The only cysteine in this target sits on an exposed loop, flanked by a phenylalanine, a proline and a glutamine on one side and the start of a helix on the other. The target is glutaredoxin, possibly just one domain of it, a small redox enzyme whose chemistry runs through an active-site cysteine. The binder is a nanobody. Every structure and every outcome below is computed by a prediction model, and none has been confirmed by experiment.

Target sequence: MTDAATRIGDLVKTNDVVLFMKGTPLFPQCGFSSRAIAILDRLGATYETVDVLQDPEIRQGIKAYSDWPTIPQLYVKGEFVGGSDIMMEMFESGELQQLVTAEA

Starting nanobody, the first parent sequence: QVQLQESGGGLVQAGGSLRLSCAASGTPFSLLTMGWYRQAPGKERELVAGISSTGRTEYADSVKSRFTISRDNAKNTVYLQMNSLKPEDTAVYYCAAQLEYEPGTIYWGQGTQVTVSS

A model of the two together, with the target as the first chain:
């Protein structure tokens, strides 16, 4: 049985952009997750999502993994970037676009 | 408010095909993301496929090459074409709609049974 920290680590290290969210990109289940998806879509990013509502172990584990208490959580190139508010700030500054669309 | 009516379920042999339909009313169709979820006995309801008002799609990995979601905006109807059906696809299929400005609220149809026999 693979624990949540190992599964989270594998996901964020093997995918360039990962969003842990409530729901899915077309059926987001909270406003913060909806805004996070809208930001990534506006940037034209290629990303993976994980619906924490379908995986209680990931939902609890991701908070400890990042030491961040809320969902959504964005990871880019293996590094925790932030949640919805930080994503909006970085979107408005242009920093997020450079981060998520840069060639790896 | 949003009202959803499914049709097209039934019994089919493995390897066969079915097409589900869902007509939506009560809200402009252009405001709706539409989709299909399914629930097998003893399991949680899971997303099968979704399609946005602009035609963007998403699919569960287990159905990705076999199922196709589409929408006909003139008829306010979403379709799920299910090909190469397997016994594992047996479930109640629910039409789902979400107002694109109201995340967190899914409107559900009453469900239609799909049974795939070996």
């Amino acid at each position: 049985m693979t624990d949540a920290a190992t599964r989270i680590g594998d996901l964020v290290k093997t995918n360039d952009v990962v969003l842990f969210m409530k729901g899915t990109p077309l059926f987001p289940q909270c406003g913060f997750s909806s805004r996070a998806i809208a930001i990534l879509d506006r940037l034209g990013a290629t990303y993976e999502t994980v619906d924490v509502l379908q995986d209680p172990e990931i939902r609890q584990g991701i908070k400890a993994y990042s030491d961040w208490p809320t969902i959504p959580q964005l990871y880019v190139k293996g590094e925790f970037v932030g949640g919805s508010d930080i994503m909006m700030e970085m979107f408005e500054s242009g920093e997020l676009q450079q981060l998520v669309t840069a060639e790896a | 408010q949003v009202q959803l009516q499914e049709s097209g379920g039934g019994l089919v042999q493995a390897g066969g095909s079915l097409r589900l339909s869902c007509a939506a009313s009560g809200t402009p169709f252009s405001l709706l993301t539409m989709g299909w979820y399914r629930q097998a006995p003893g399991k949680e309801r899971e997303l099968v496929a979704g399609i946005s008002s602009t035609g963007r799609t998403e699919y569960a990995d287990s159905v990705k090459s076999r199922f196709t979601i589409s929408r006909d905006n003139a008829k306010n109807t979403v379709y799920l074409q299910m090909n190469s059906l397997k016994p594992e696809d047996t479930a109640v299929y629910y039409c789902a709609a979400q107002l694109e400005y109201e995340p967190g609220t899914i409107y559900w149809g009453q469900g239609t049974q799909v049974t795939v026999s070996s």

Residues are numbered sequentially along each chain. The cysteine is C30, and the loop before it runs T24, P25, L26, F27, P28, Q29. S34 and D41 lie on helices nearby. F27 is the greasy centre of the site: in the starting model the binder's T33, Y37, L47, A96, Q98 and I106 all rest against it. Around that centre the target offers polar partners and one acidic side chain, D41.

**Variant 1: I51F/T57F**

When I51F/T57F is applied, predicted contact with the target should weaken greatly, so the parent sequence stays. Both positions are in CDR2, and in the parent each only grazes the target's L26. With two phenylalanines there, the model no longer places the binder reliably, so no new contacts can be read. One possible reason is that two bulky aromatic rings are too much for a spot that held smaller side chains. The pair cannot say which mutation matters more.

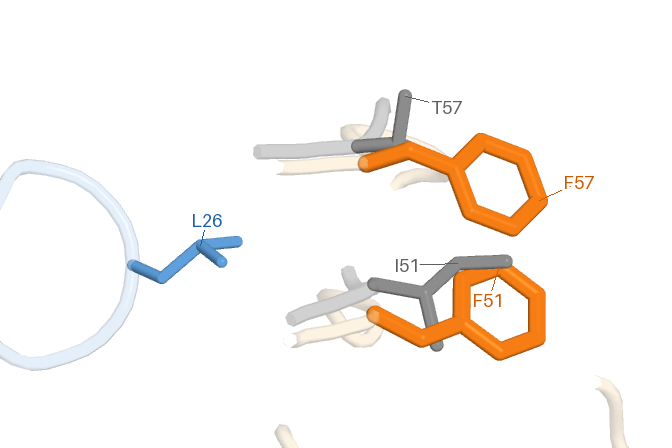
Close-up of I51F and T57F near the target's L26, with the old side chains gray, the new ones orange and the target's residue blue. In every panel, a dashed line is a polar contact in that particular model; the text follows the consensus of the predictions, so the two can differ.

**Variant 2: I51M/P103Y**

If I51M/P103Y goes ahead, the parent sequence is expected to remain the better binder, and it is kept. I51 touches L26 lightly from CDR2. P103, in CDR3, does more: it nestles against P28, C30 and S34 of the target. The variant has no dependable predicted placement, so its replacement contacts are unknown. Tyrosine is larger than proline and may fit poorly among those three residues, but I51M changes at the same time and the blame cannot be assigned.

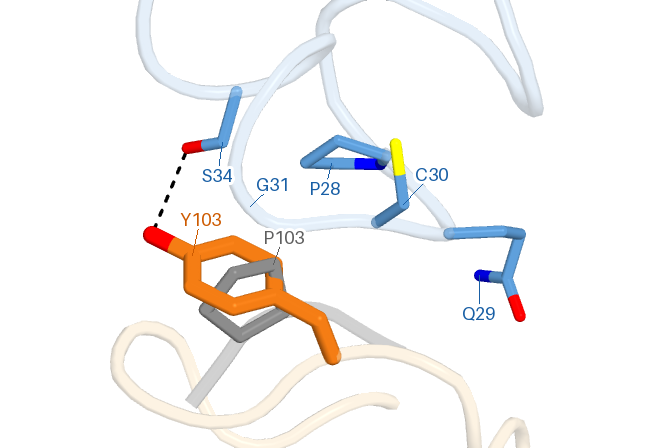
Close-up of P103Y with the target's P28, Q29, C30, G31 and S34.

**Variant 3: G104S**

Variant G104S behaves, in the prediction, as a badly compromised binder, and the parent sequence stands. G104 is the CDR3 residue next to P103, and its backbone hydrogen-bonds to the backbone of the target's P28. Serine keeps a backbone but adds a side chain, and the model cannot settle on where this variant sits. The likely inference is that glycine's lack of a side chain helps the loop come close to P28.

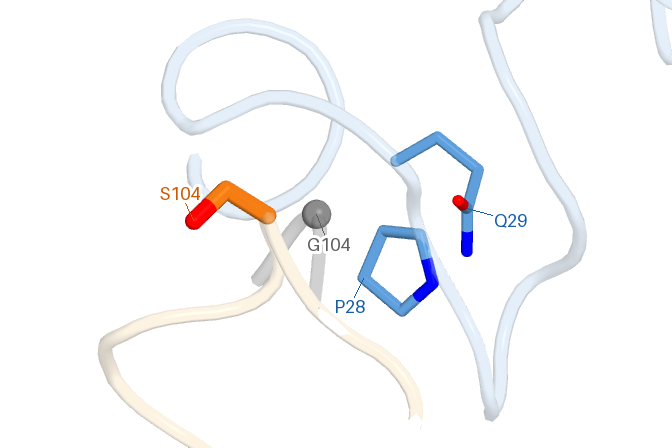
Close-up of G104S with the target's P28 and Q29.

**Variant 4: Q98P**

The Q98P variant is predicted to lose a great deal of affinity for the target, so it is not carried forward. In the parent, Q98 of CDR3 does three jobs: it lies against F27, its side chain hydrogen-bonds to the backbone of P28, and it also hydrogen-bonds to the target's Q29. Proline has no side-chain amide and cannot replace those polar links, which probably explains much of the loss. The variant's own placement is too uncertain to show what remains.

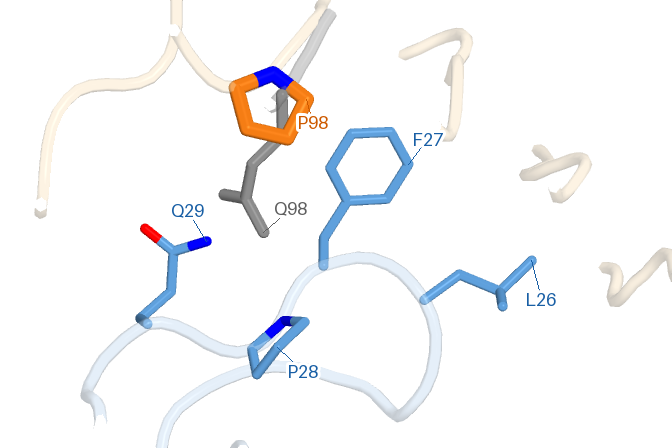
Close-up of Q98P, laid onto the earlier design's pose, with the target's L26, F27, P28 and Q29.

**Variant 5: T57Y/Y101D**

For T57Y/Y101D, the model expects binding to rise, and this variant becomes the new parent sequence. The contacts offer little explanation. In CDR2, Y57 grazes L26 just as T57 did. In CDR3, neither Y101 nor its replacement D101 holds a steady contact with the target. Whatever drives the gain lies outside the listed contacts, and the two mutations arrive together, so neither can claim it.

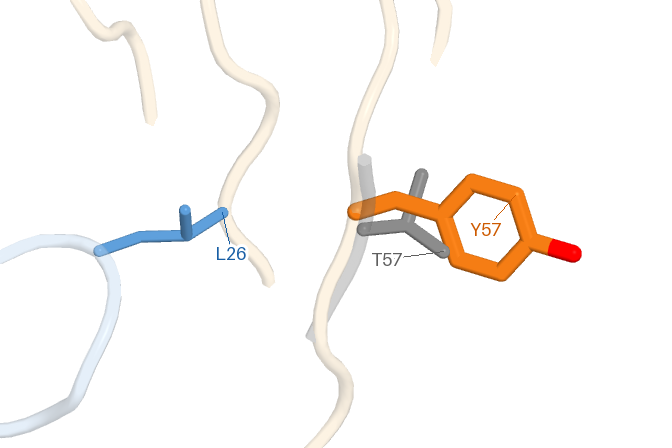
Close-up of T57Y with the target's L26.

**Variant 6: I51L/T105I**

According to the prediction, the I51L/T105I variant binds the target worse than the parent sequence, which therefore stays. L51 keeps the same light touch on L26 that I51 had. In CDR3, T105 skims the target's Q29, and I105 loses even that. Neighbours suffer too: Q98 drops its hydrogen bond to Q29, and P103 no longer rests on P28 or C30. Swapping a polar threonine for a greasy isoleucine beside a polar glutamine may disturb this stretch, though I51L could contribute.

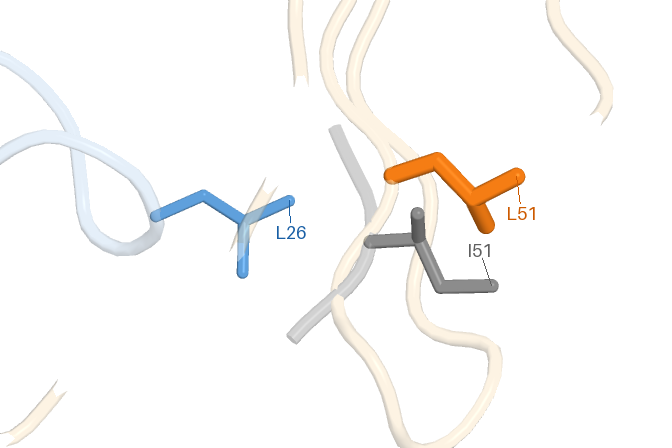
Close-up of I51L with the target's L26.

**Variant 7: G104S on the current parent**

When G104S is applied to the parent that now carries Y57 and D101, predicted contact with the target should again weaken, and the parent is kept. This time the binder is placed well enough to inspect. S104 leans on C30, but the backbone hydrogen bond to P28 is gone. Q98 loses its bond to Q29, and P103 loses its packing on P28 and C30. The new side chain gains one neighbour while the loop gives up several, which again suggests that there is little room for anything beyond glycine.

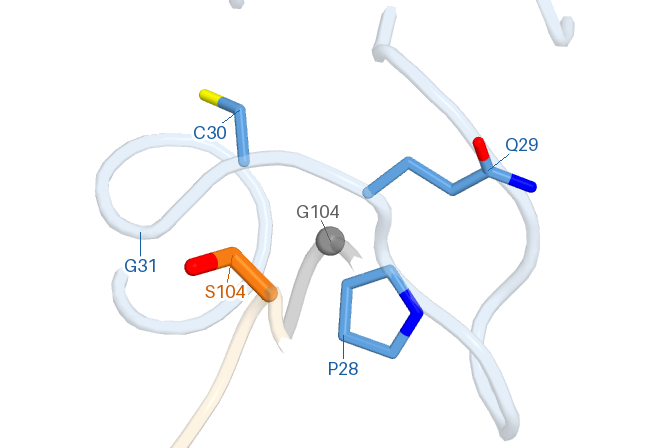
Close-up of G104S with the target's P28, Q29, C30 and G31.

**Variant 8: Y57T/P103V**

If Y57T/P103V goes ahead, the parent sequence should be roughly matched as a binder of the target; with no clear gain, the parent stays. T57 is the original residue returning, and it grazes L26 as Y57 does. V103 rests on P28, C30 and S34, exactly the set that P103 touches. Valine is compact and nonpolar, like proline, so it is a plausible substitute here. The two mutations could still be hiding small opposite effects.

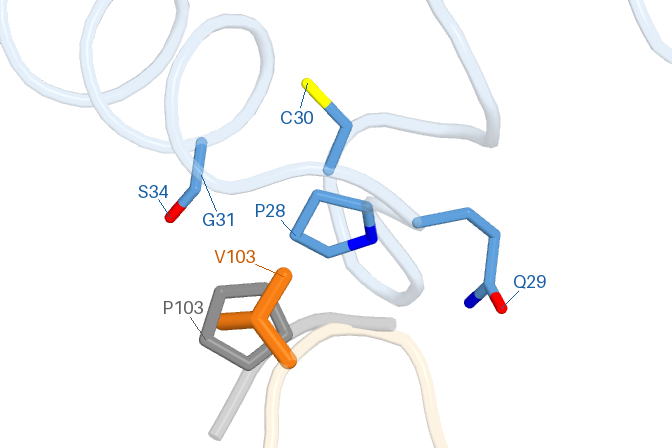
Close-up of P103V with the target's P28, Q29, C30, G31 and S34.

**Variant 9: E58Y**

Variant E58Y behaves, by prediction, as a severely compromised binder, and the parent sequence is retained. E58 is a CDR2 anchor: it hydrogen-bonds to T24, its side chain hydrogen-bonds to the backbone of L26, and it packs against L26 as well. Y58 keeps only the packing. Elsewhere, the binder's R56 picks up a hydrogen bond to the target's Y47, but this does not make up the difference. The inference is that glutamate's charged, hydrogen-bonding group matters more here than extra aromatic surface.

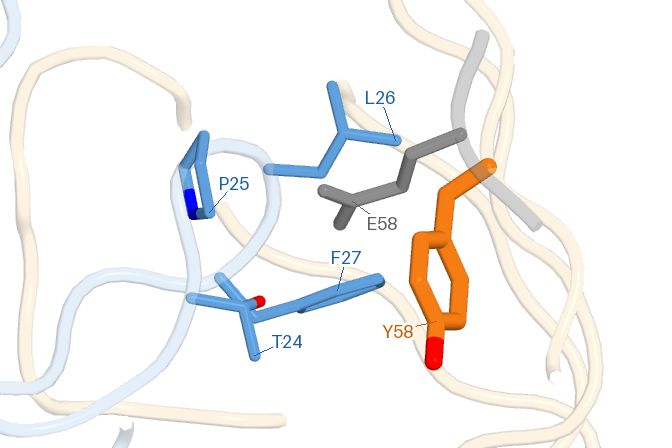
Close-up of E58Y with the target's T24, P25, L26 and F27.

**Variant 10: I51W**

The I51W variant is predicted to lose much of its affinity for the target, so the parent is unchanged. This mutation comes alone, which makes position 51 easier to judge than before. I51 only brushes L26, yet replacing it with tryptophan leaves the model without a trustworthy placement for the binder. Tryptophan is far larger than isoleucine, and crowding is the simplest inference. A light contact, then, does not mean a position tolerates anything.

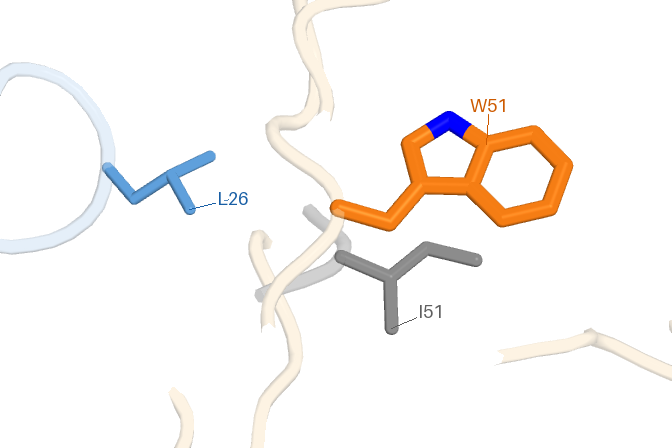
Close-up of I51W with the target's L26.

**Variant 11: R56F/G104S**

For R56F/G104S, the model expects binding to fall sharply, and the parent sequence stays. R56, in CDR2, forms a salt bridge with the target's D41; F56 merely skims L26. S104 swaps the backbone bond to P28 for packing on C30, as it does alone on this same parent. Q98 also loses its bond to Q29, and P103 its contact with C30. Since G104S alone gives a smaller predicted drop, R56F probably adds to the harm, which is reasonable because phenylalanine has no charge to offer D41.

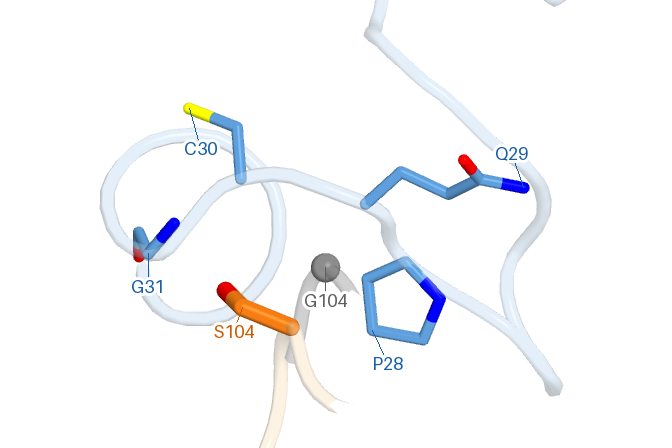
Close-up of G104S, from the variant that also carries R56F, with the target's P28, Q29, C30 and G31.

**Variant 12: T33I**

According to the prediction, the T33I variant binds the target far worse than the parent sequence, which is kept. T33 belongs to CDR1 and packs on L26 and F27. I33 packs on the same two residues, so the contacts do not explain the size of the drop. Isoleucine is greasier than threonine and lacks its hydroxyl group, and that loss of polarity may count in some way the contacts do not reveal.

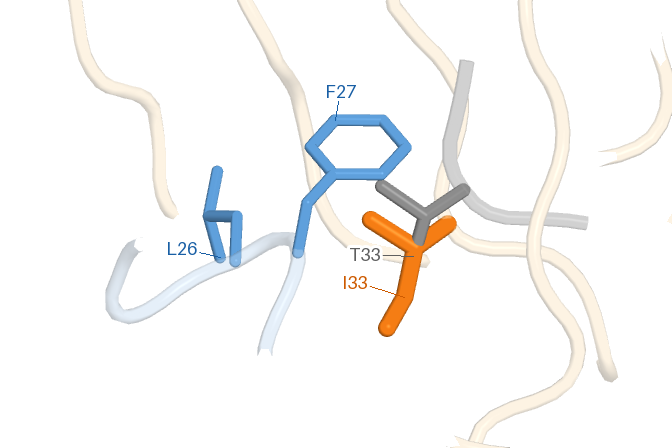
Close-up of T33I with the target's L26 and F27.

**Variant 13: P103G**

When P103G is applied, predicted contact with the target should weaken, and the parent sequence remains in place. P103 packs on P28, C30 and S34. G103 has no side chain to fill that space: it only grazes P28 and S34 and misses C30 altogether. Q98 loses its hydrogen bond to Q29 as well. Here the mutation stands alone, so the inference is fairly direct: this position benefits from some nonpolar bulk.

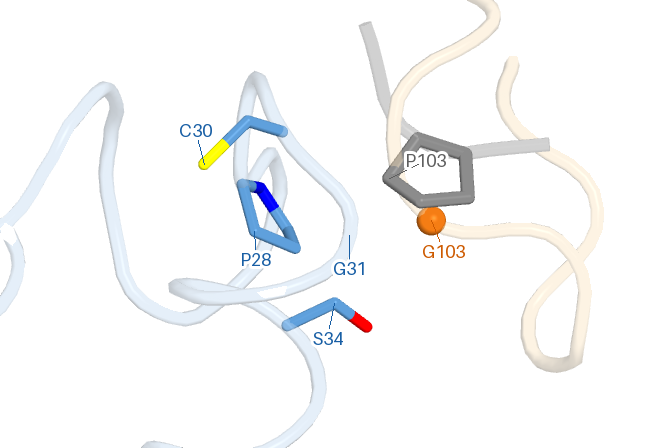
Close-up of P103G with the target's P28, C30, G31 and S34.

**Variant 14: P103F/G104T**

If P103F/G104T goes ahead, the parent sequence is predicted to remain the better binder, so nothing is carried forward. F103 still packs on P28 and S34 but not on C30. T104 makes no steady contact, and the backbone hydrogen bond that G104 has with P28 disappears. Q98 again loses its link to Q29. A large ring at 103 and an added side chain at 104 may both strain this tight stretch, but the pair does not separate them.

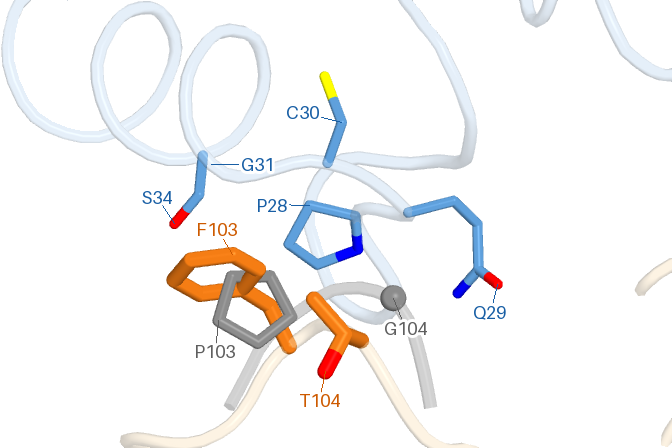
Close-up of P103F and G104T with the target's P28, Q29, C30, G31 and S34.

**Variant 15: G35K/G104R**

Variant G35K/G104R behaves, in the model, as a strongly compromised binder, and the parent sequence holds its place. G35, at the end of CDR1, lightly touches F27; G104 supplies its backbone bond to P28. Both glycines become long, positively charged residues, and the variant cannot be placed with any confidence. Bulk and charge beside a greasy phenylalanine are a plausible problem, but this pair leaves each mutation's share open.

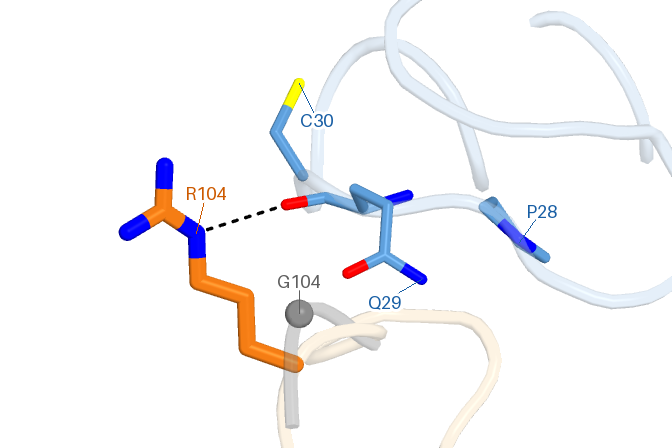
Close-up of G104R with the target's P28, Q29 and C30.

**Variant 16: T33Y/G50Y**

The T33Y/G50Y variant is predicted to lose affinity for the target by a wide margin, so the parent stays. T33 packs on L26 and F27, while G50, at the edge of CDR2, just touches the same two residues. Two tyrosines now compete for that neighbourhood, and the model gives no reliable arrangement. Too much volume near L26 and F27 is a fair inference; which tyrosine does more damage is unknown.

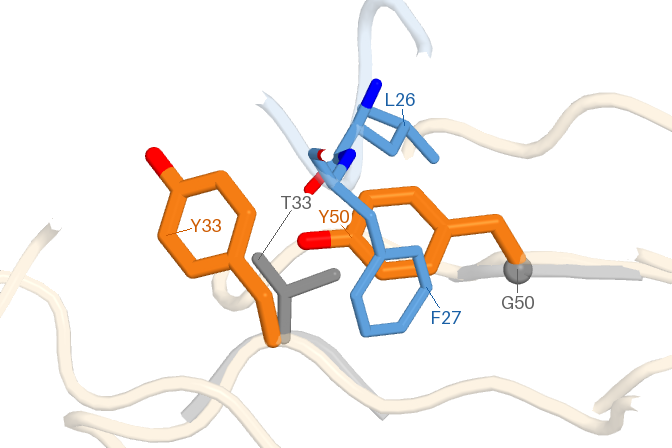
Close-up of T33Y and G50Y, laid onto the earlier design's pose, with the target's L26 and F27.

**Variant 17: G104R**

For G104R, the model expects binding to fall steeply, and the parent sequence is kept. Tested without G35K, arginine at 104 can now be judged by itself. R104 packs on C30, but the backbone bond to P28 is lost, along with the Q98 bond to Q29 and the contact between P103 and C30. The pattern resembles that of serine, and arginine's greater size may explain why the predicted drop is larger on this parent.

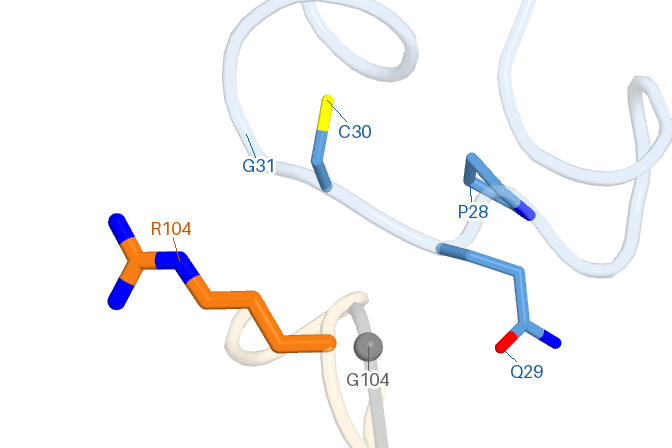
Close-up of G104R with the target's P28, Q29, C30 and G31.

**Variant 18: G35T**

According to the prediction, the G35T variant binds the target far worse than the parent sequence, which again stays. G35 only grazes F27, and threonine is a modest addition, yet the variant has no dependable placement. With this mutation alone, the inference is that even a medium-sized side chain is too much beside F27 at this position.

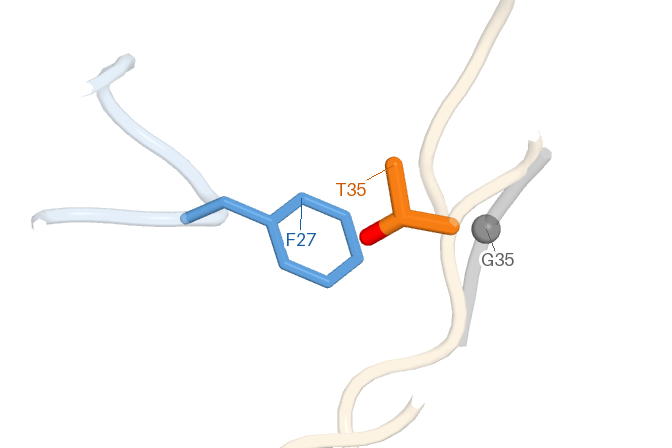
Close-up of G35T, laid onto the earlier design's pose, with the target's F27.

**Variant 19: I106N**

When I106N is applied, predicted contact with the target should strengthen, and this variant becomes the new parent sequence. I106, late in CDR3, packs on F27 and Q29. N106 still packs on F27 but now hydrogen-bonds to Q29, and the framework residue Y37 gains a hydrogen bond to Q29 too. There is a price: Q98 gives up its own bond to Q29, and P103 leaves P28 and C30, keeping S34. A polar amide probably suits a polar glutamine better than isoleucine does.

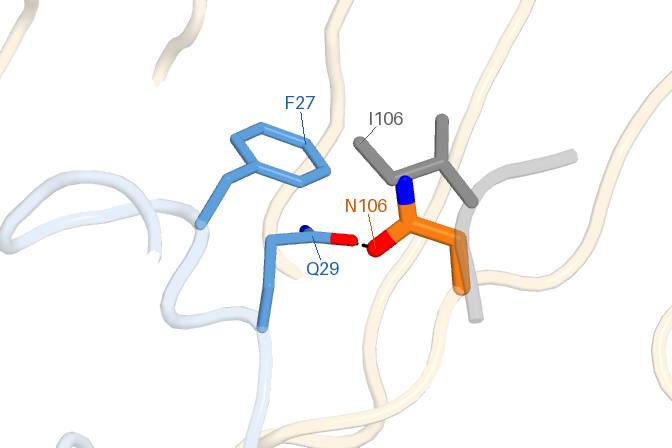
Close-up of I106N with the target's F27 and Q29.

**The final design**

The best design overall is the last parent sequence, which differs from the start by T57Y, Y101D and I106N. It is predicted to bind far better than the starting nanobody, with moderate confidence in the modelled interface.

Final sequence: QVQLQESGGGLVQAGGSLRLSCAASGTPFSLLTMGWYRQAPGKERELVAGISSTGRYEYADSVKSRFTISRDNAKNTVYLQMNSLKPEDTAVYYCAAQLEDEPGTNYWGQGTQVTVSS

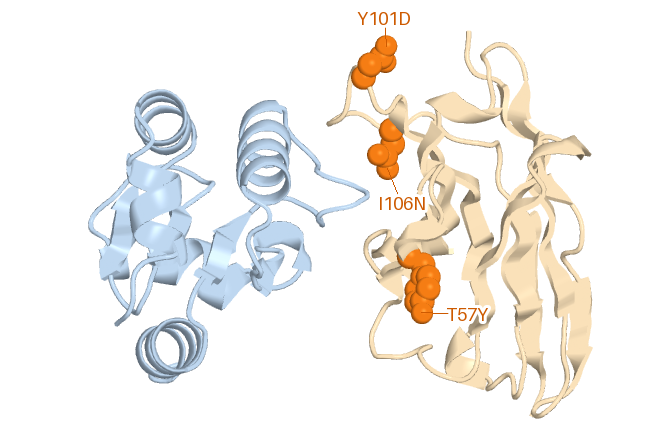
The whole final complex, with the target pale blue, the binder pale orange and the side chains that differ from the start shown as orange spheres.

**What this target wants from a binder**

The predictions favor a binder that surrounds F27 and secures the loop around it with polar contacts. In the final model, T33, Y37, L47, A96, Q98 and N106 all pack on F27. L47 and A96 are never varied, so their importance is inferred from contact alone.

On the CDR2 side, position 58 favors glutamate, which reaches T24 and the backbone of L26. Position 56 favors a positive charge facing D41, although the evidence comes from a paired variant. Position 51 favors isoleucine; tryptophan alone is strongly disfavored, while phenylalanine, methionine and leucine were tried only in company. Tyrosine at 57 is acceptable, but its benefit is unproven, as is that of aspartate at 101.

In CDR3, position 98 favors glutamine over proline, and position 106 favors a side chain that can both lie on F27 and hydrogen-bond to Q29, as asparagine does. Position 103 favors a compact nonpolar residue: proline serves, valine looks comparable, and glycine is too small. The larger rings did poorly there, but always alongside another mutation.

The main thing to avoid is added bulk where the binder runs close to the target. Glycine is favored at 35 and at 104, where serine, threonine and arginine all fared worse, threonine only as part of a pair. The final model does not show G104 among its main contacts, so that advice rests on the earlier parents. Threonine is favored at 33, even though the contacts do not say why isoleucine does so badly.